Client: What is the target?

Consultant: A glutamine amidotransferase type-2 domain-containing protein from Pseudomonadota, possibly just one domain of it. The site is mostly strands, with some loop residues.

Client: The target sequence is: MCGIIGIVSSDQVNHQIYDGLTVLQHRGQHSAGIATCQDQRLFQKKSIGLVRDIFSSEDMQSLIGNIGIGHVRYPTAGSSGLSEAQPFM

My starting nanobody, numbered sequentially along the chain, is: QVQLVESGGGLVQAGGSLRLSCAASGFTFSTAVIAWYRQAPGKEREWVAAISSDGDNARYADSVKGRFTISRDNAKNTVYLQMNSLKPEDTAVYYCNVLYLDDDDNFRYYWGQGTQVTVSA

Predicted structure:
């Protein structure tokens, strides 16, 4: 079970996604992720935890782009730990 | 298996219109963000338009604002690009591109094969 949002904007989407995930996150949904795209490059972070605990100010500066997607859900085995976005080619 | 299949390209006179379609399968379409890009001969691929997962927000490159409209039909897993008032500089291969979350919580960024649009003077 998860909440998912996909946002486009004339400005950076990172804070809009963060704010949307904060609203979507239910009790027990302690897994969250954000991915953004700028210049055909994907930036991402996902982890176990609350949205406010996962995404630091430094993370938000790295999640650049005008297109992005975010999600919250119950944690699953093996879904933790990715801290640096890479284009998936 | 993920697929994005563009269609609707062709040859058209300047001032004309075309409607491109991108049919998607193999992922949850309704939560994905979809974009159109284009690549003209000898140029880098450039972003054209993008649409939010719910379809309520769309953004356009300055060069196409007021002429192109992106839309989506989540029931048909399809995104459209209505191109009006076409100009020779719109000649390019048009690609749809998707950002989505797969069943294993991996973010994916996937390209279609492209459809040719040629606008004659």
């Amino acid at each position: 079970m998860c909440g998912i949002i996909g946002i486009v904007s004339s400005d950076q989407v990172n804070h809009q996604i963060y704010d949307g995930l904060t609203v979507l996150q239910h009790r027990g949904q302690h897994s969250a992720g954000i991915a953004t795209c700028q210049d055909q490059r994907l930036f991402q972070k996902k982890s176990i935890g609350l949205v406010r605990d996962i995404f630091s100010s430094e993370d938000m500066q790295s999640l650049i782009g005008n297109i992005g997607i975010g999600h919250v859900r119950y944690p699953t085995a093996g879904s933790s730990g990715l801290s640096e976005a890479q284009p998936f080619m | 298996q993920v697929q994005l299949v563009e269609s609707g390209g062709g040859l058209v006179q300047a001032g004309g219109s075309l409607r491109l379609s991108c049919a998607a399968s193999g992922f949850t379409f309704s939560t994905a963000v979809i974009a159109w890009y284009r690549q003209a001969p000898g140029k880098e691929r450039e972003w054209v338009a993008a649409i939010s997962s719910d379809g309520d927000n769309a953004r356009y490159a300055d060069s196409v604002k007021g002429r192109f409209t992106i839309s989506r039909d989540n029931a048909k897993n399809t995104v459209y690009l209505q191109m009006n008032s076409l100009k020779p500089e719109d000649t390019a291969v048009y690609y749809c591109n998707v950002l989505y979350l797969d069943d294993d919580d991996n973010f994916r960024y996937y390209w279609g094969q492209g459809t040719q649009v040629t606008v004659s003077a």

Consultant: All the structures and binding effects here are computed, so they are plausible estimates rather than measurements. Each mutant is compared with the reference, the best design so far.

Client: The binder's CDR3 Asp105 touches target Lys46 and His71 and salt-bridges to Arg73. How does aspartate 105 to glutamine compare?

Consultant: It is predicted to bind comparably, so the reference stays. Gln105 keeps the backbone hydrogen bond to Lys46 and touches Arg73, but loses His71 and the salt bridge, which seems dispensable.

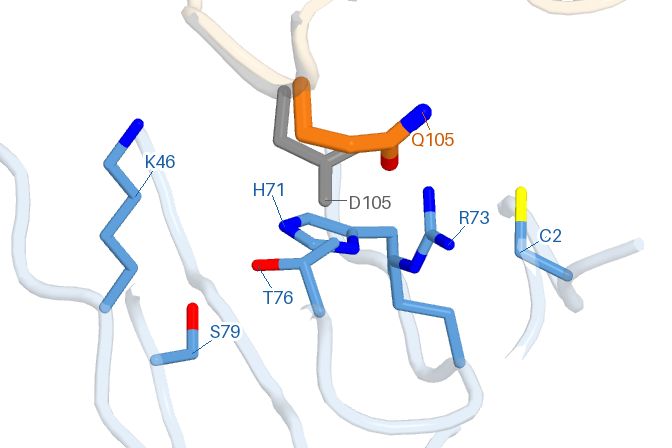
Aspartate 105 to glutamine near target Lys46, His71 and Arg73, with the old side chain gray, the new orange and target residues blue. Only one of the repeated predictions is pictured each time, with dashes for its possible hydrogen bonds; the discussion ignores those that don't recur across predictions.

Client: CDR3 Leu99 rests on target Leu42, Gly68 and Ile69. True or false: leucine 99 to glycine boosts affinity.

Consultant: False; predicted affinity falls sharply, and no reliable binding pose emerges. Removing the side chain probably empties a hydrophobic contact.

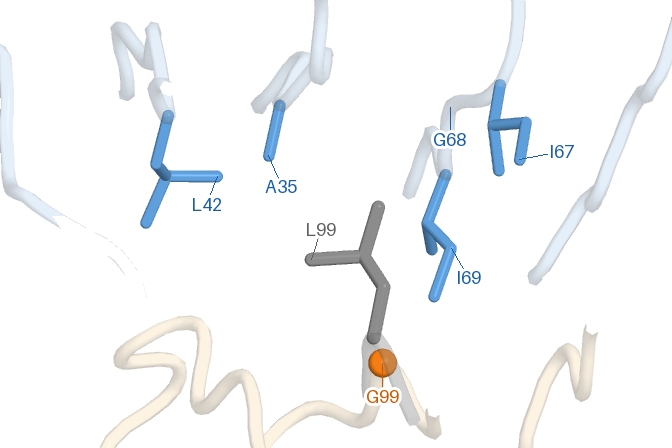
Leucine 99 to glycine near target Leu42, Gly68 and Ile69.

Client: CDR3 Arg108 touches target Phe88. Does leucine 99 to alanine, with arginine 108 to tyrosine, strengthen binding?

Consultant: No, modelled binding gets much weaker, again without a trustworthy pose. The glycine result casts suspicion on shrinking Leu99, but these substitutions aren't separated.

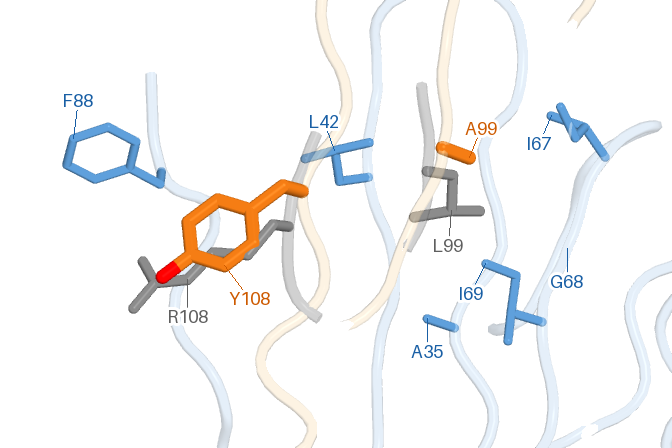
Leucine 99 to alanine and arginine 108 to tyrosine, with target Leu42, Ile69 and Phe88.

Client: CDR3 Tyr109 lies against target Cys37 and Gln40. How does tyrosine 109 to phenylalanine compare?

Consultant: It is predicted to bind better and becomes the reference. Phe109 keeps both contacts. The hydroxyl had no evident target partner, so dropping it may make the ring easier to bury.

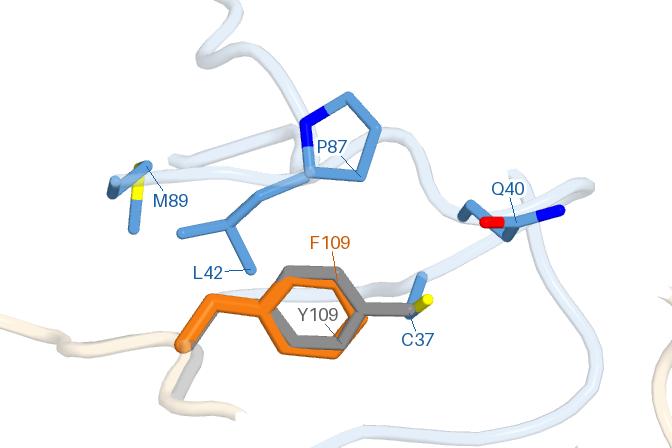
Tyrosine 109 to phenylalanine beside target Cys37 and Gln40.

Client: CDR2 Arg59 meets target Ser9 and Ser10. Would arginine 59 to leucine boost affinity?

Consultant: Yes, computed affinity goes up, making this the reference. Leu59 touches the same serines, perhaps without the cost of confining a flexible, charged side chain.

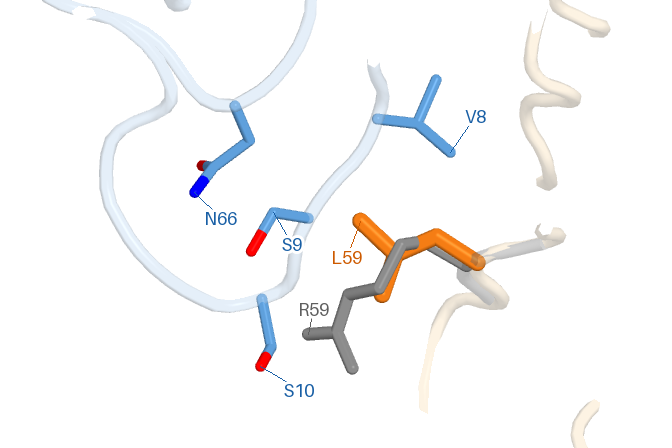
Arginine 59 to leucine beside target Ser9 and Ser10.

Client: At those same serines, does leucine 59 to phenylalanine strengthen the hold?

Consultant: No, predicted binding gets weaker. Phe59 keeps Ser9 but trades Ser10 for target Val8. A broad ring may fit less well than leucine.

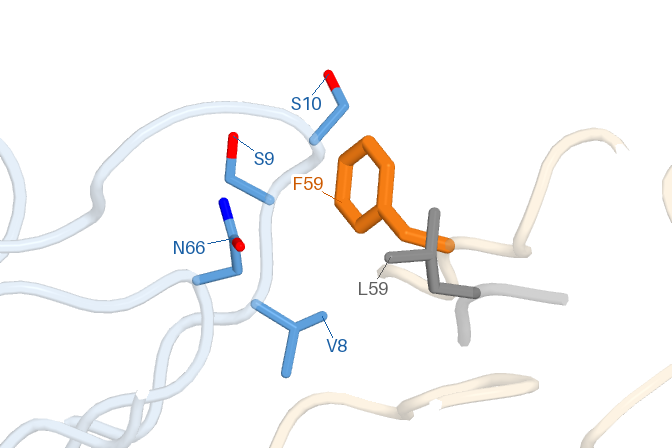
Leucine 59 to phenylalanine near target Val8, Ser9 and Ser10.

Client: And how does leucine 59 to aspartate compare?

Consultant: It is expected to bind worse. Asp59 touches both serines and even hydrogen-bonds to the Ser10 backbone, but that may not repay stripping water from its charge.

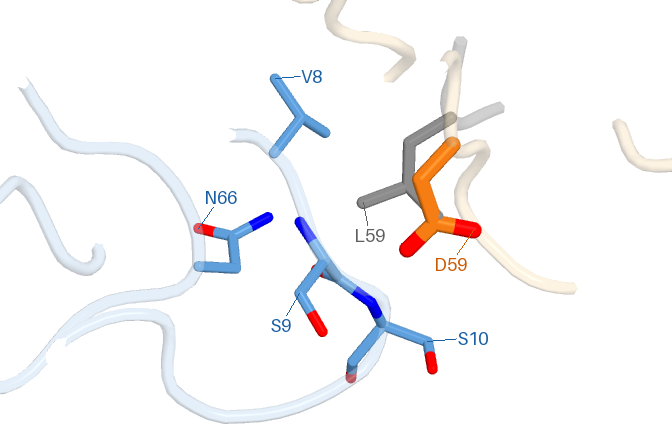
Leucine 59 to aspartate beside target Ser9 and Ser10.

Client: CDR2 Ser52 only grazes target Gly6 and Val8. True or false: serine 52 to tyrosine boosts affinity.

Consultant: False; predicted affinity stays level, and the reference stands. Tyr52 hydrogen-bonds to the Gly6 backbone, and binder Asn57 reaches Val8. However, binder Ser53 loses its hydrogen bonds to Gly6, and Val33 its contact there. The gains and losses plausibly cancel.

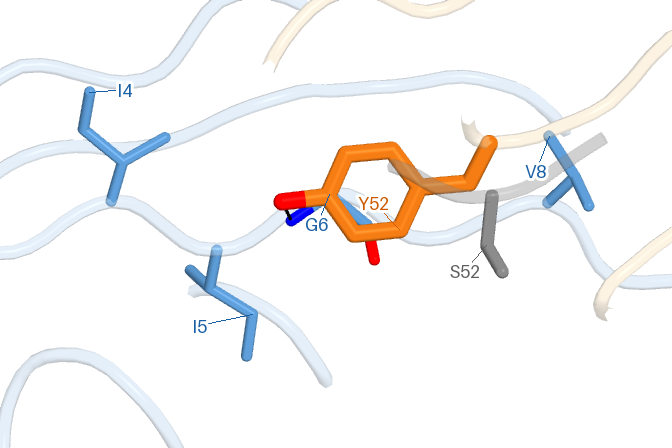
Serine 52 to tyrosine near target Gly6 and Val8.

Client: CDR1 Val33 sits on target Gly6 and Ile67. Does valine 33 to asparagine, with leucine 59 to tyrosine over the serines, strengthen binding?

Consultant: No, modelled binding gets far weaker. Asn33 trades Ile67 for Val8 and hydrogen-bonds to the target's Gly68 backbone, while Tyr59 adds Val8. Binder Ser53 loses its Gly6 hydrogen bonds, and Thr31 leaves target Ile4. Polarity at a greasy spot and a ring at 59 could both contribute.

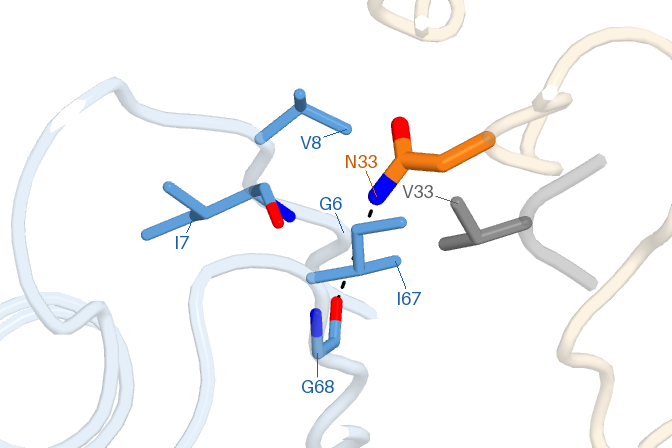
Valine 33 to asparagine near target Gly6, Val8, Ile67 and Gly68.

Client: In CDR3, Tyr100 brushes target Ile69, and Leu101 contacts Ile4 and His71. How does tyrosine 100 to phenylalanine with leucine 101 to isoleucine compare?

Consultant: It is predicted to bind better, and both substitutions join the reference. Their own contacts are unchanged, though binder Leu99 regains a contact with target Leu42. The loop may settle more snugly, but neither substitution can be credited alone.

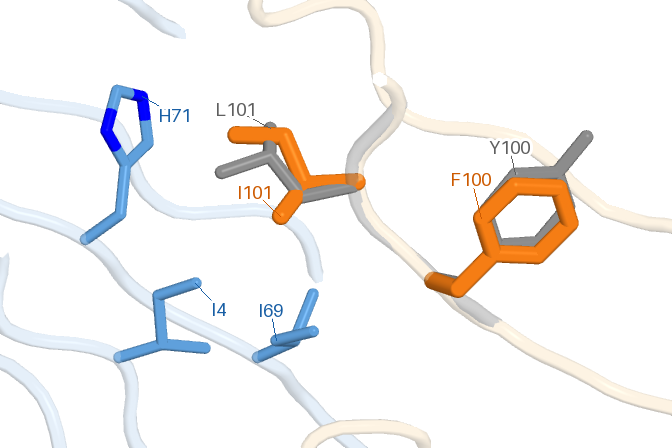
Tyrosine 100 to phenylalanine and leucine 101 to isoleucine near target Ile4, Ile69 and His71.

Client: Binder Ser52 is only just touching target Gly6, Ile7 and Val8. Would serine 52 to arginine boost affinity?

Consultant: No, computed affinity goes down. Arg52 contacts Val8 and hydrogen-bonds to the Gly6 backbone, while binder Tyr37 reaches target Asp39. Ser53 again loses its Gly6 hydrogen bonds. Tyrosine causes that loss too, so arginine's charge or flexibility may be the extra cost.

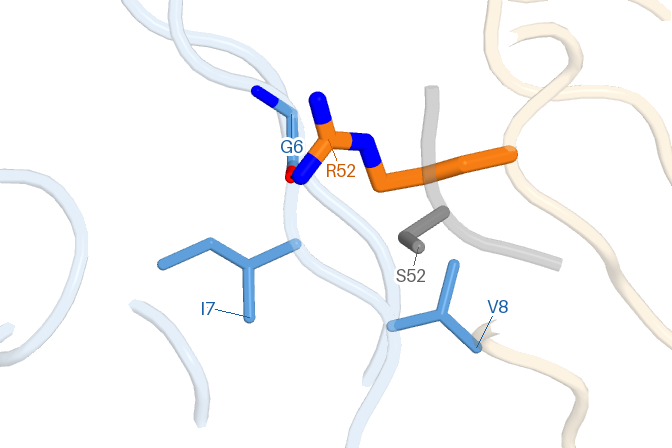
Serine 52 to arginine near target Gly6, Ile7 and Val8.

Client: CDR3 Phe107 nestles among target Gly33, Ile34, Ala35, Gln44, Ile69 and His71. Does phenylalanine 107 to tryptophan strengthen the hold?

Consultant: No, predicted binding gets much weaker. Trp107 keeps those contacts and adds a hydrogen bond to Gln44, so contacts don't explain the drop. The larger ring may be cramped.

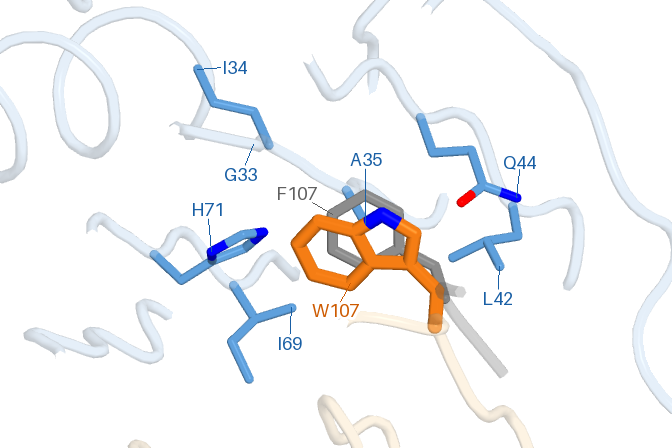
Phenylalanine 107 to tryptophan among target Gly33, Ala35, Gln44, Ile69 and His71.

Client: How does leucine 99 to phenylalanine compare, at target Leu42, Gly68 and Ile69?

Consultant: It is expected to bind worse. Phe99 additionally reaches target Ala35, Thr36 and Ile67, while binder Phe109 swaps target Gln40 for Leu42. The extra bulk may disturb neighbouring packing.

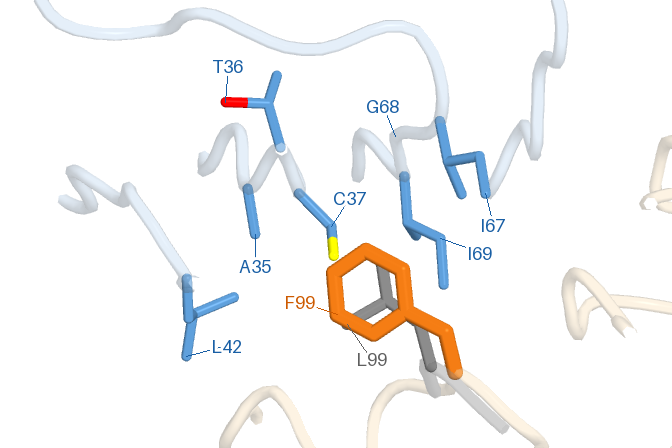
Leucine 99 to phenylalanine near target Ala35, Thr36, Leu42 and Ile67.

Client: CDR2 Ala50 touches target Ile67. True or false: alanine 50 to isoleucine boosts affinity.

Consultant: False; predicted affinity drops steeply, leaving no convincing pose. There is probably no room for a branched side chain.

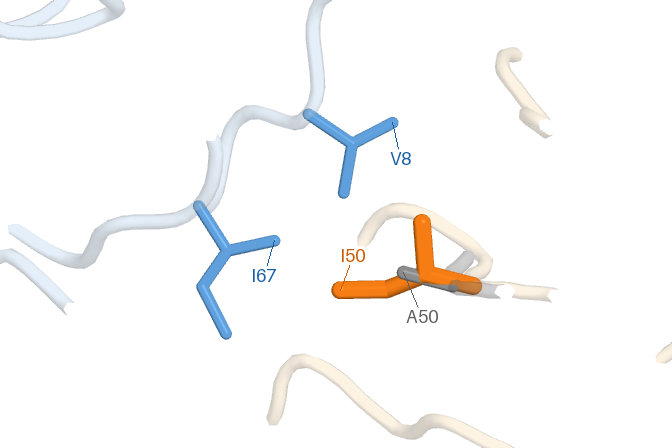
Alanine 50 to isoleucine near target Val8 and Ile67.

Client: CDR1 Thr31 contacts target Ile4, and Phe107 occupies its hollow. Does threonine 31 to tyrosine with phenylalanine 107 to isoleucine strengthen binding?

Consultant: No, modelled binding gets weaker. Tyr31 keeps Ile4, but Ile107 retains only target Ala35 and Gln44, and binder Leu99 loses Leu42. An underfilled hollow is a likely cause, though Tyr31 may contribute.

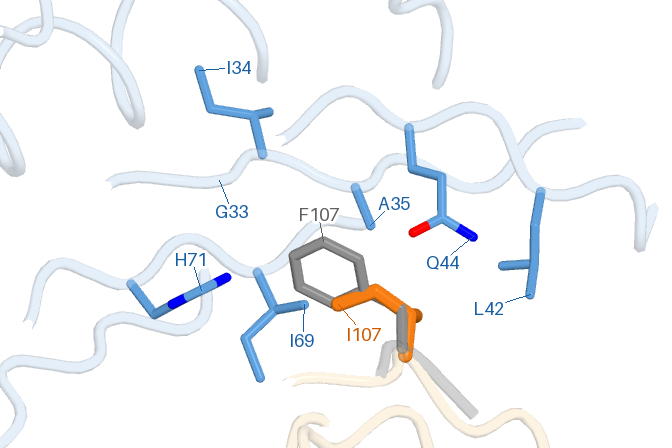
Phenylalanine 107 to isoleucine near target Ala35, Gln44, Ile69 and His71.

Client: Binder Phe100 only skims target Ile69. How does phenylalanine 100 to lysine compare, paired with phenylalanine 107 to isoleucine?

Consultant: It is predicted to bind far worse. Lys100 still skims Ile69. Ile107 touches target Ala35 and Ile69 and forms a backbone hydrogen bond to Gln44, while binder Asp105 loses its bond to Lys46. Poor filling and an altered loop could both matter.

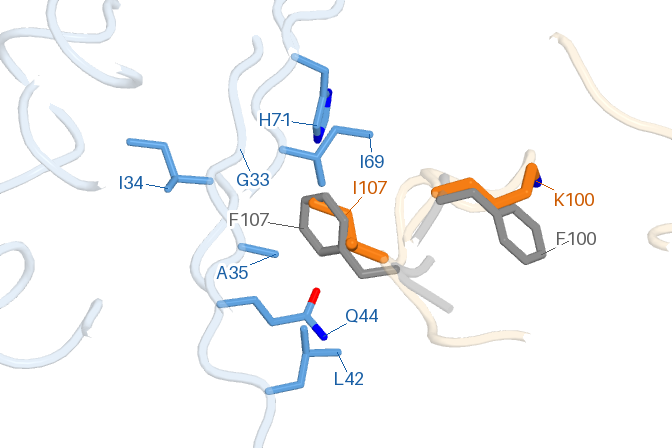
Phenylalanine 100 to lysine and phenylalanine 107 to isoleucine, with target Ala35, Gln44 and Ile69.

Client: Which design is best overall?

Consultant: The one with arginine 59 to leucine, tyrosine 100 to phenylalanine, leucine 101 to isoleucine and tyrosine 109 to phenylalanine. It is predicted to bind far better than the start, with a confidently modelled interface.

Its sequence is: QVQLVESGGGLVQAGGSLRLSCAASGFTFSTAVIAWYRQAPGKEREWVAAISSDGDNALYADSVKGRFTISRDNAKNTVYLQMNSLKPEDTAVYYCNVLFIDDDDNFRFYWGQGTQVTVSA

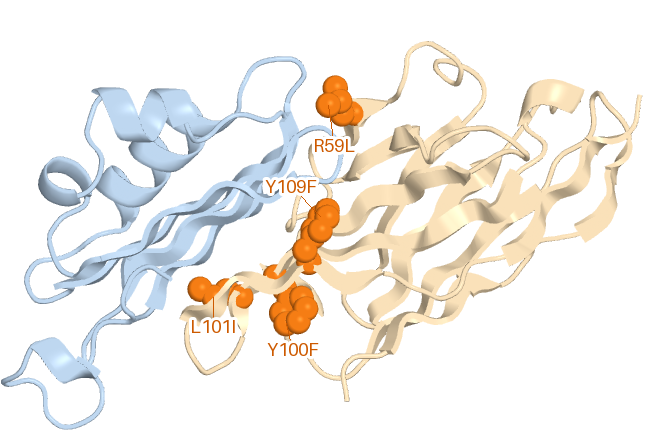
The final complex, with the target pale blue, the binder pale orange and side chains differing from the start as orange spheres.

Client: So what does this target want?

Consultant: The predictions favor closely sized hydrophobic side chains against its strands. Binder Leu99 on target Leu42, Gly68 and Ile69, and Phe107 between target Ala35, Gln44 and His71, appear to carry the interface, with Ala50 staying small against target Ile67.

Around them, the predictions favor leucine at binder position 59, phenylalanine at 109, and Phe100 paired with Ile101. The best design also keeps Val33 on target Ile67 and Ser53 hydrogen-bonded to target Gly6, whereas binder position 105 seems not to need its charge.

They argue against resizing binder positions 99 or 107, enlarging 50, and placing arginine at 52 or a charge or ring at 59. An added hydrogen bond alone is no sign of better predicted binding here.